# A helical minibinder against a DUF952 domain protein

The starting design was a 93-residue minibinder that laid two helices against its target, a DUF952 domain protein from Agaricomycetes. All structures and all changes in binding described here came from computation, not measurement.

Target sequence: MTDSNIPIPRFVYKIVPSQPPSPLPYSLPLSALDAQDGFIHLSDASQVAKTADLFFADCEKVWLLQLDTEVVKIEGGYFVWAENLPGCVHLYGKEKDTWDGARLGEATIRDIKECTRRLGTENWVDNMRKQAEQGWLVDQCRSKASASVSRQ

Starting design: MSREERIAMLEAERARLRGQIAPHQMEFKELAAEVTKVLDQIEENEEHIHDPAELARLEARRDELKAELDKVNAVIRELDRQLHKVMKELAAL

The predicted pose of the binder on its target:
């Protein structure tokens, strides 16, 4: 929340390649990449589809986990914009090497969206543009000219 | 103590810790849902309603809920740390 220039948006997104458990547990395990790097890799609405194309190009399904950053911060996590990577957000825990204070789970995930595509017909950027137009992906710059397009 | 006895001891401790954690996780979830509603109302007030007295009441309620969540979360963190240790020991056996 204390970003000197651009605040962290209310909602940020995690991409997972397997259907999350239902009901969600209190805490999901970290991905191998997140555990190795020591922070959780997240995207804002503008970046999530590009990240999906970079790292999940071979998947016909992914799930987007919509995180409420205000709840995560109460739990003890803090967010940093990744330097020189627009729309990329890193989530750190506060309380030592483990992720006790920065959890993805039932309390912090507001909603989950399954995104399905057929390989060879569309990439994730095109697929997830529909989600943004439908309002599920909440853009930090929601009041831009894109709002004027939705006028009657 | 035998391996079998150590496994049984660790499994009992895992079950005990899970029983201690669960009610605190439920309480955190319920409080988090309340804070989410307050945050949605703050956004509605800032976007459409613009009532300063209502905003002040909502912000006070948010701060109260955050303080309660901090207390519950501290308990969960300590118990979860203990549970993680037990599960790591079980995985090594």
């Amino acid at each position: 929340m204390t970003d000197s220039n651009i605040p962290i948006p209310r909602f940020v997104y995690k991409i997972v390649p397997s259907q999350p458990p239902s009901p969600l547990p209190y805490s999901l395990p970290l991905s191998a990449l997140d555990a190795q790097d020591g922070f959780i890799h997240l995207s804002d609405a503008s970046q999530v589809a590009k990240t999906a194309d970079l790292f999940f190009a071979d998947c016909e399904k992914v799930w987007l986990l919509q995180l409420d950053t205000e709840v995560v911060k109460i739990e003890g996590g803090y967010f940093v914009w990744a330097e020189n990577l627009p729309g990329c957000v890193h989530l750190y825990g506060k309380e030592k090497d483990t992720w006790d204070g920065a959890r993805l789970g039932e309390a912090t995930i507001r909603d989950i969206k399954e995104c399905t595509r057929r390989l060879g017909t569309e990439n994730w950027v095109d697929n997830m543009r529909k989600q943004a137009e439908q309002g599920w992906l909440v853009d930090q710059c929601r009041s831009k000219a894109s709002a004027s397009v939705s006028r009657q | 103590m035998s391996r079998e006895e150590r496994i049984a001891m660790l499994e009992a401790e895992r079950a005990r810790l899970r029983g201690q954690i669960a009610p605190h996780q439920m309480e955190f979830k319920e409080l988090a849902a309340e804070v989410t509603k307050v945050l949605d109302q703050i956004e509605e007030n800032e976007e459409h309603i613009h009532d300063p007295a209502e905003l002040a009441r909502l912000e006070a309620r948010r701060d109260e809920l955050k303080a309660e969540l901090d207390k519950v979360n501290a308990v969960i963190r300590e118990l979860d740390r203990q549970l993680h240790k037990v599960m790591k020991e079980l995985a090594a056996l």

Along binder helix 1, Gln25 rested on the target's Tyr26, Phe28 on its Glu75 and Ala107, and Leu39 on its Arg10 and Glu70. Salt bridges joined binder Lys29 to target Glu106, Asp40 to target Arg10 and Arg110, and Glu43 to target Arg10. On helix 2, Lys66 and Leu69 covered target Ile74, while Asn73 and Arg77 hydrogen-bonded to the backbone of target Glu75. Binder Arg77 also paired with target Glu95, and Asp80 with target Arg103.

## The target's charged loop and the Glu75 backbone

The first variant, K29E with T36I, was far inferior to the start by the score. Binder Lys29 had paired with target Glu106, while Thr36 only grazed a patch around target Asp68. No reliable complex emerged. Repulsion between the two glutamates was plausible, but the mutations were not separated.

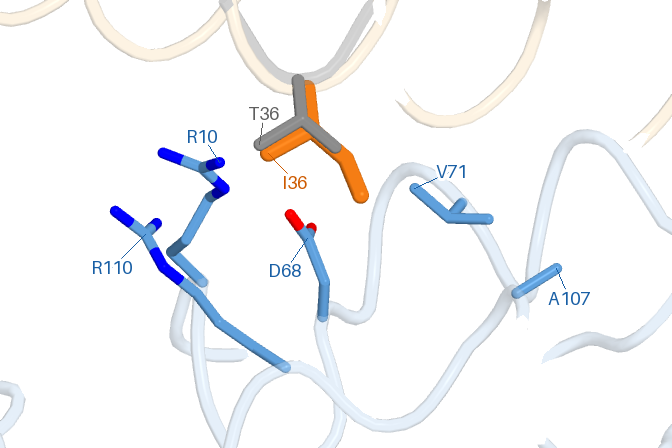
T36I on the earlier design's pose near target Arg10, Asp68, Val71 and Arg110, with the old side chain gray, the new one orange and target residues blue. Only one of the repeated predictions is pictured each time, with dashes for its possible hydrogen bonds; the text follows the consensus of the predictions, so the two can differ.

D80Q made the modelled interaction much weaker. Binder Asp80 had bridged to target Arg103 despite lying near the like-charged target Asp100. The variant could not be placed with confidence, suggesting that a neutral amide gave up more in attraction than it saved in repulsion.

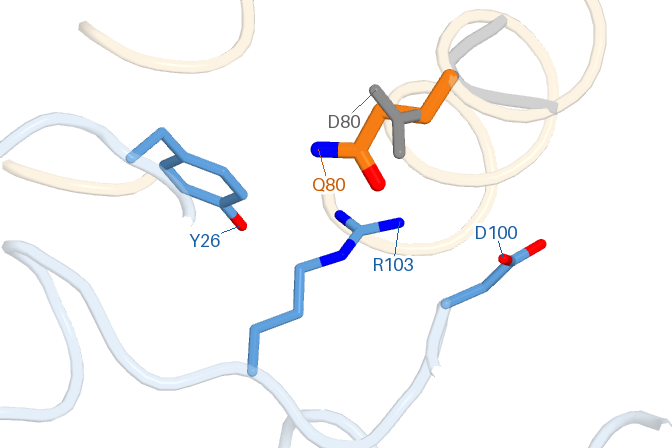
D80Q on the earlier pose, with target Tyr26, Asp100 and Arg103.

Together, Q25I and K29L were predicted to be very harmful. The original residues had leaned on target Tyr26 and Glu106, and their hydrophobic replacements left the binding mode uncertain. Leucine could not have kept the salt bridge, although either mutation may have been responsible.

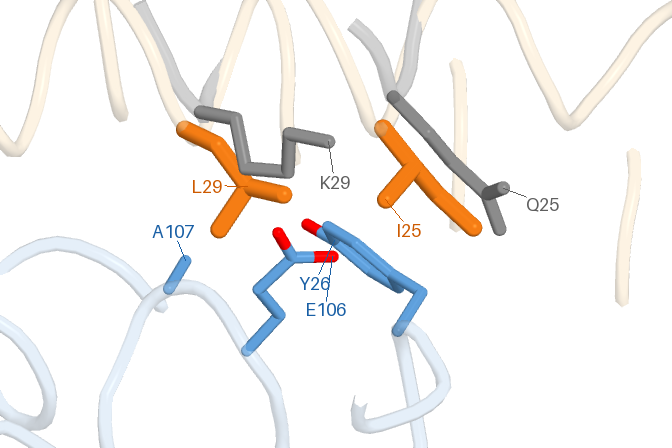
Q25I and K29L on the earlier pose, beside target Tyr26, Glu106 and Ala107.

Combining D40E with D80R gave a far inferior score and no dependable pose. Both binder aspartates had paired with target arginines. Arg80 would probably have repelled target Arg103, and the longer Glu40 might have fitted less well against target Arg10 and Arg110.

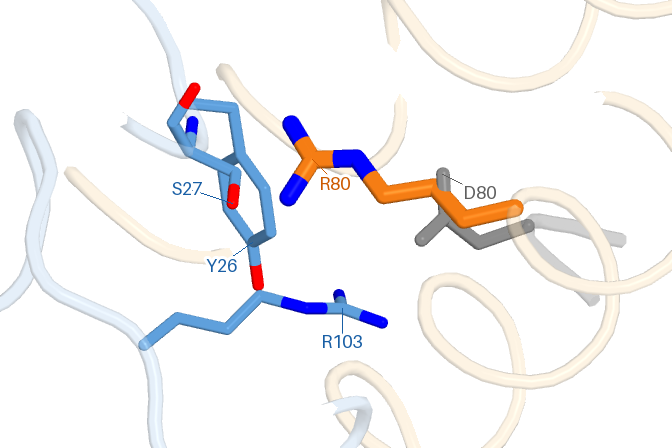
D80R on the earlier pose, near target Tyr26, Ser27 and Arg103.

With K29R alone, the modelled interaction weakened sharply. Binder Lys29 had both packed against target Glu106 and paired with its charge. Arginine kept the positive charge, so its bulkier, flat tip may have been the problem, though there was no trustworthy complex to inspect.

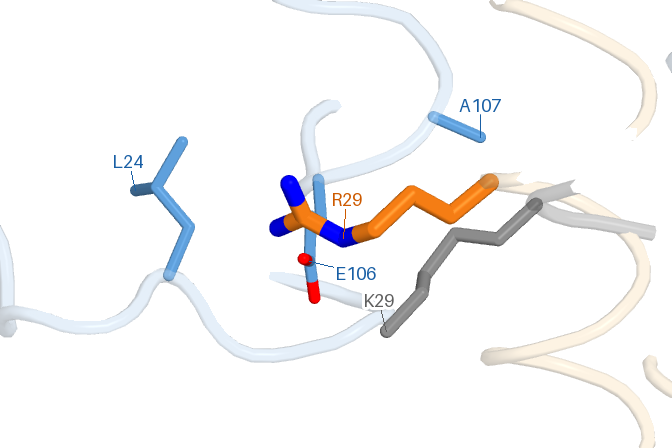
K29R on the earlier pose, with target Leu24, Glu106 and Ala107.

D70M plus N73M was predicted to be harmful, so the start remained the working design. Binder Asp70 had merely brushed target Ile74, whereas Asn73 had hydrogen-bonded to the backbone of target Glu75. A methionine side chain could not donate that bond, but the variant's placement was unresolved and the cause stayed open.

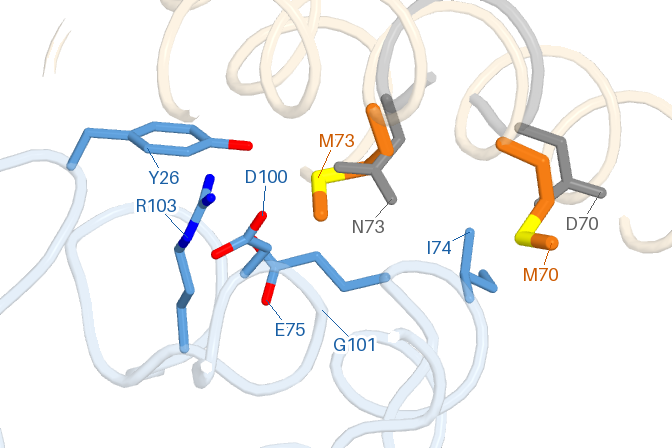
D70M and N73M on the earlier pose, near target Ile74, Glu75 and Asp100.

The variant carrying D80E and R81A was far superior by the score and became the working design. Binder Glu80 kept the bridge to target Arg103 without the close approach to target Asp100, and binder Arg77 gained packing on target Gly101. Position 81 had no steady contact before or after. Glutamate's extra reach plausibly placed the charge better, though a contribution from Ala81 could not be excluded.

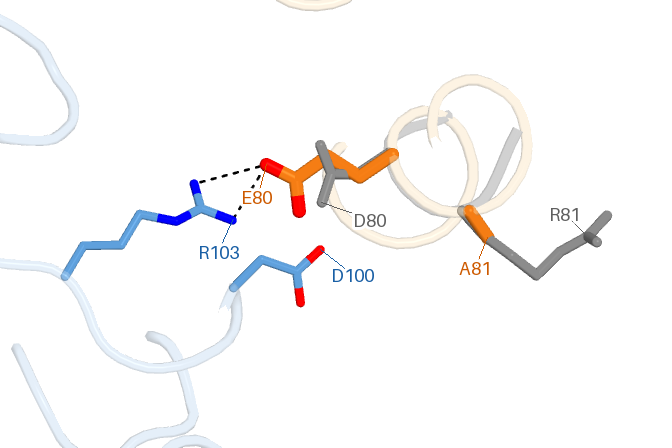
D80E and R81A near target Asp100 and Arg103, with the old binder laid onto the new pose.

## Helix 1 and the rim around target Ile74

H48F with D70K greatly weakened the modelled interaction relative to the new working design. Binder His48 had lacked a steady partner, and Asp70 had only skimmed target Ile74. The variant had no convincing pose, and those sparse contacts did not explain the loss.

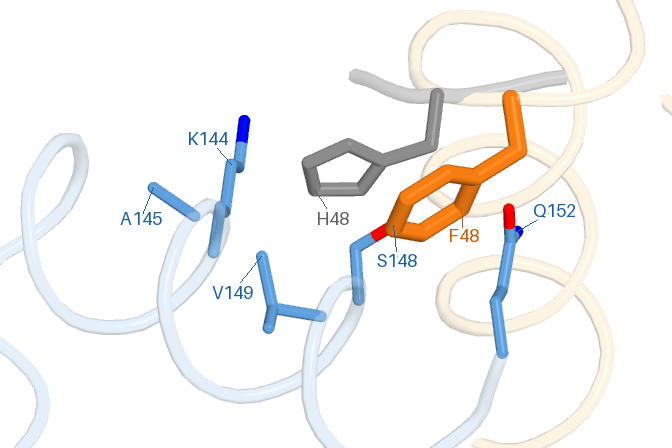
H48F on the earlier pose, with target Lys144, Ala145, Ser148 and Val149.

Pairing D40I with I49M was predicted to do considerable harm. Binder Asp40 had bridged target Arg10 and Arg110, while Ile49 had made no lasting contact. Although the new complex was uncertain, removing the acid shared by two arginines seemed the likelier cause.

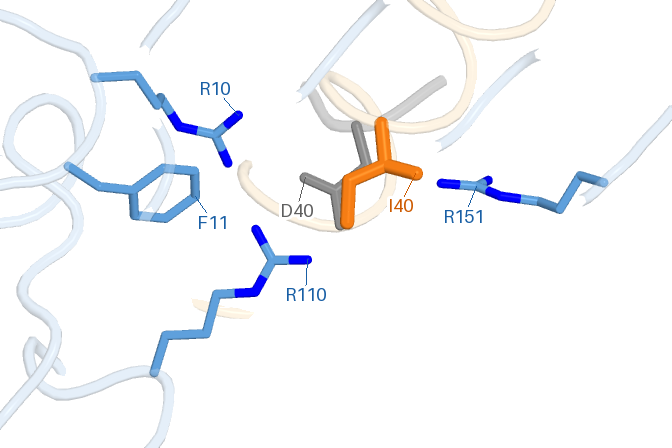
D40I on the earlier pose, near target Arg10, Phe11 and Arg110.

F28W and H48T together were far inferior by the score. Binder Phe28 had nestled against target Ile74, Glu75 and Ala107, whereas His48 had no regular partner. Tryptophan may have been too large for that site, but no reliable pose was available to check this.

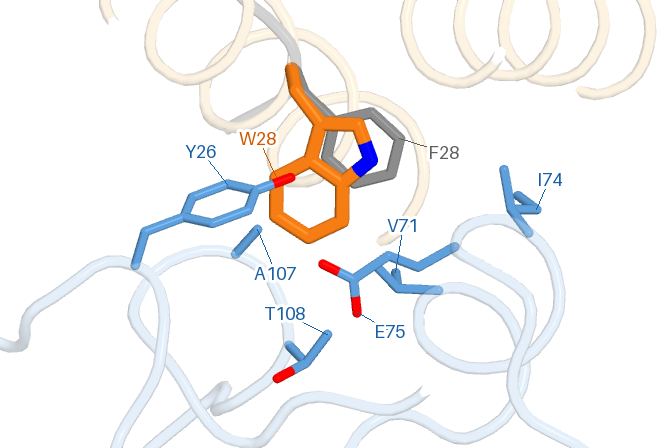
F28W on the earlier pose, among target Val71, Ile74, Glu75 and Ala107.

T36V by itself left the modelled interaction much weaker. In the working design, binder Thr36 hydrogen-bonded to target Asp68. Valine, with a methyl in place of the hydroxyl, only grazed target Arg10, Asp68, Val71 and Arg110, and binder Glu43 also lost its bridge to Arg10. Polar contacts had apparently been surrendered with little packing in return.

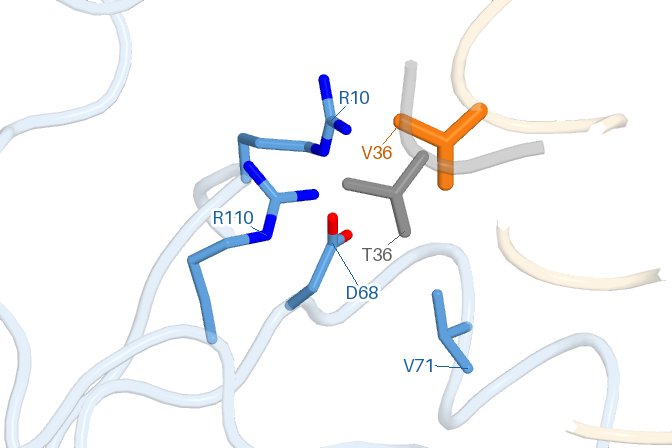
T36V with target Arg10, Asp68, Val71 and Arg110.

The prediction for K66Q was strongly harmful. Binder Lys66 had lain against target Ile74, and the variant found no well-defined placement. Glutamine's shorter hydrocarbon stretch may have covered the isoleucine less well.

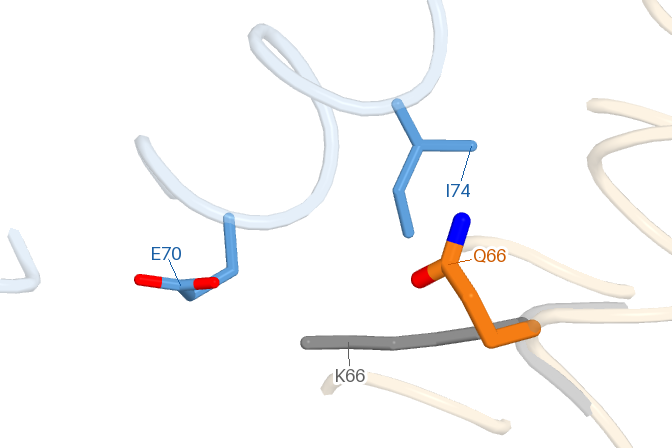
K66Q on the earlier pose, beside target Glu70 and Ile74.

D70E strengthened the modelled interaction and was carried into the working design. Both aspartate and glutamate made only glancing contact with target Ile74, so the contacts offered no explanation for the gain.

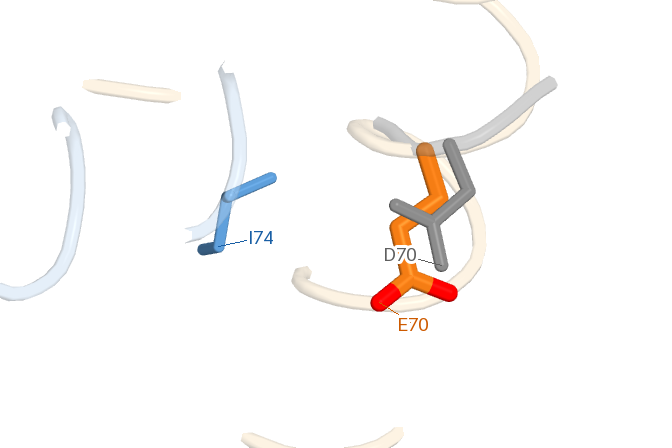
D70E beside target Ile74.

## The salt bridges and the patch around target Val71

By the score, D40N with E47R was far inferior to the updated working design. Binder Asn40 made a hydrogen bond to target Arg10 in place of the bridges to Arg10 and Arg110. Position 47 traded a faint touch on target Ala147 for one on Ser143. Losing the charge at 40 was the more evident cost, though it was not isolated.

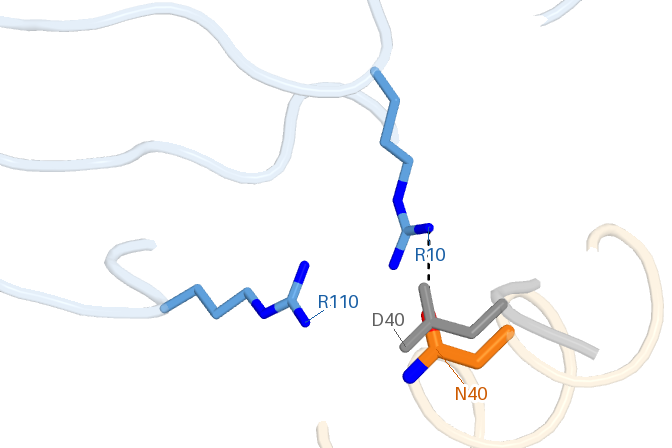
D40N with target Arg10 and Arg110.

The modelled interaction became much weaker with K29N and R77G. Binder Lys29 had paired with target Glu106. Arg77 had by then been bonding to the backbones of target Glu75 and Trp99, packing on that tryptophan and bridging to target Asp100, despite the nearby positive charge of target Arg103. No dependable complex remained, perhaps because both sites were stripped, and glycine may also have loosened the helix.

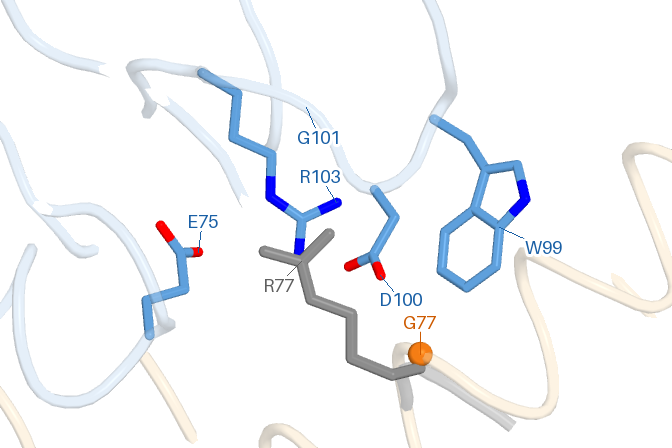
R77G on the earlier pose, with target Glu75, Trp99, Asp100 and Arg103.

E43D was predicted to be harmless, scoring about the same, and was not carried forward. The shorter acid still bridged to target Arg10, suggesting that either length could serve here.

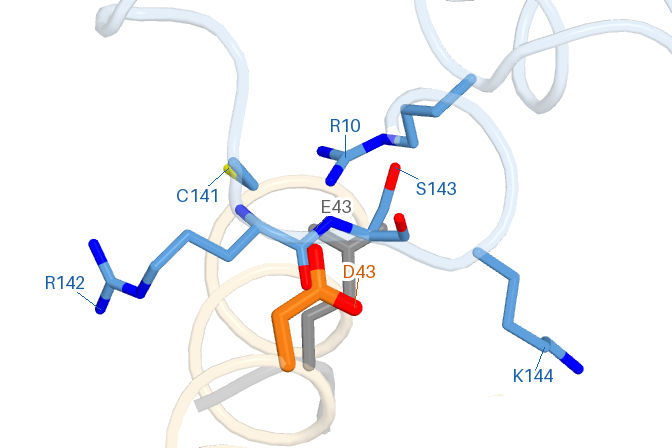
E43D near target Arg10, Arg142 and Lys144.

V35F with T36V was superior by the score, and both mutations entered the working design. Where binder Val35 had scarcely reached target Val71, Phe35 packed against target Glu70, Val71 and Ile74. Binder Val36 kept threonine's packing on target Arg110 but lost the bond to target Asp68, and binder Asn73 lost its backbone hydrogen bond to target Glu75. Since T36V alone had scored far worse in a nearly identical design, the new ring probably supplied the gain.

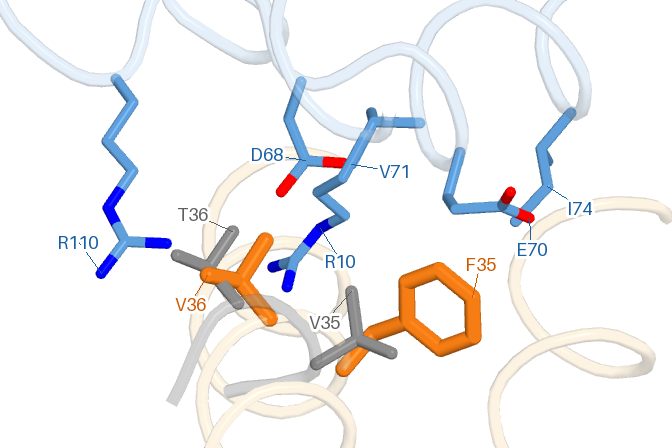
V35F and T36V with target Asp68, Glu70, Val71, Ile74 and Arg110.

## The whole interface

That last variant was the best overall, carrying V35F, T36V, D70E, D80E and R81A. It was far superior to the start by the score, and its interface was predicted with confidence. Binder Arg77, Glu80, Ala81 and His84 all packed around target Trp99, while Lys29 still rested on target Glu106 without a steady salt bridge.

Final design: MSREERIAMLEAERARLRGQIAPHQMEFKELAAEFVKVLDQIEENEEHIHDPAELARLEARRDELKAELEKVNAVIRELEAQLHKVMKELAAL

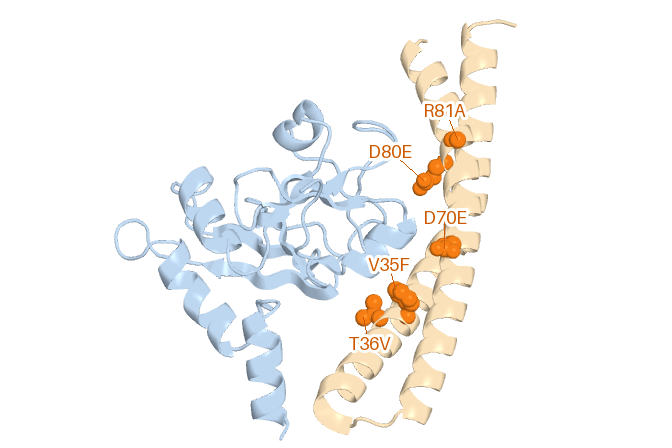
The final complex, with the target pale blue, the binder pale orange and side chains that differ from the start as orange spheres.

The predictions favored binder acids facing the target's arginines: aspartate at 40 for Arg10 and Arg110, either acid at 43 for Arg10, and glutamate at 80, introduced alongside Ala81, for Arg103. They favored hydrophobic cover over the target helix bearing Glu70, Val71 and Ile74, supplied by binder Phe28, Phe35, Leu39, Leu69 and the long side chain of Lys66. The best designs also kept binder Lys29 against target Glu106 and binder Arg77 against the loop containing target Trp99.

The changes to avoid, by these predictions, were neutralizing the binder's acid at 80, swapping Lys29 even for arginine, shortening Lys66 to glutamine, and removing the hydroxyl at 36 without added packing next door. Replacing binder Asp40 or Arg77 and enlarging Phe28 also looked unfavorable, though that evidence came only from paired mutations.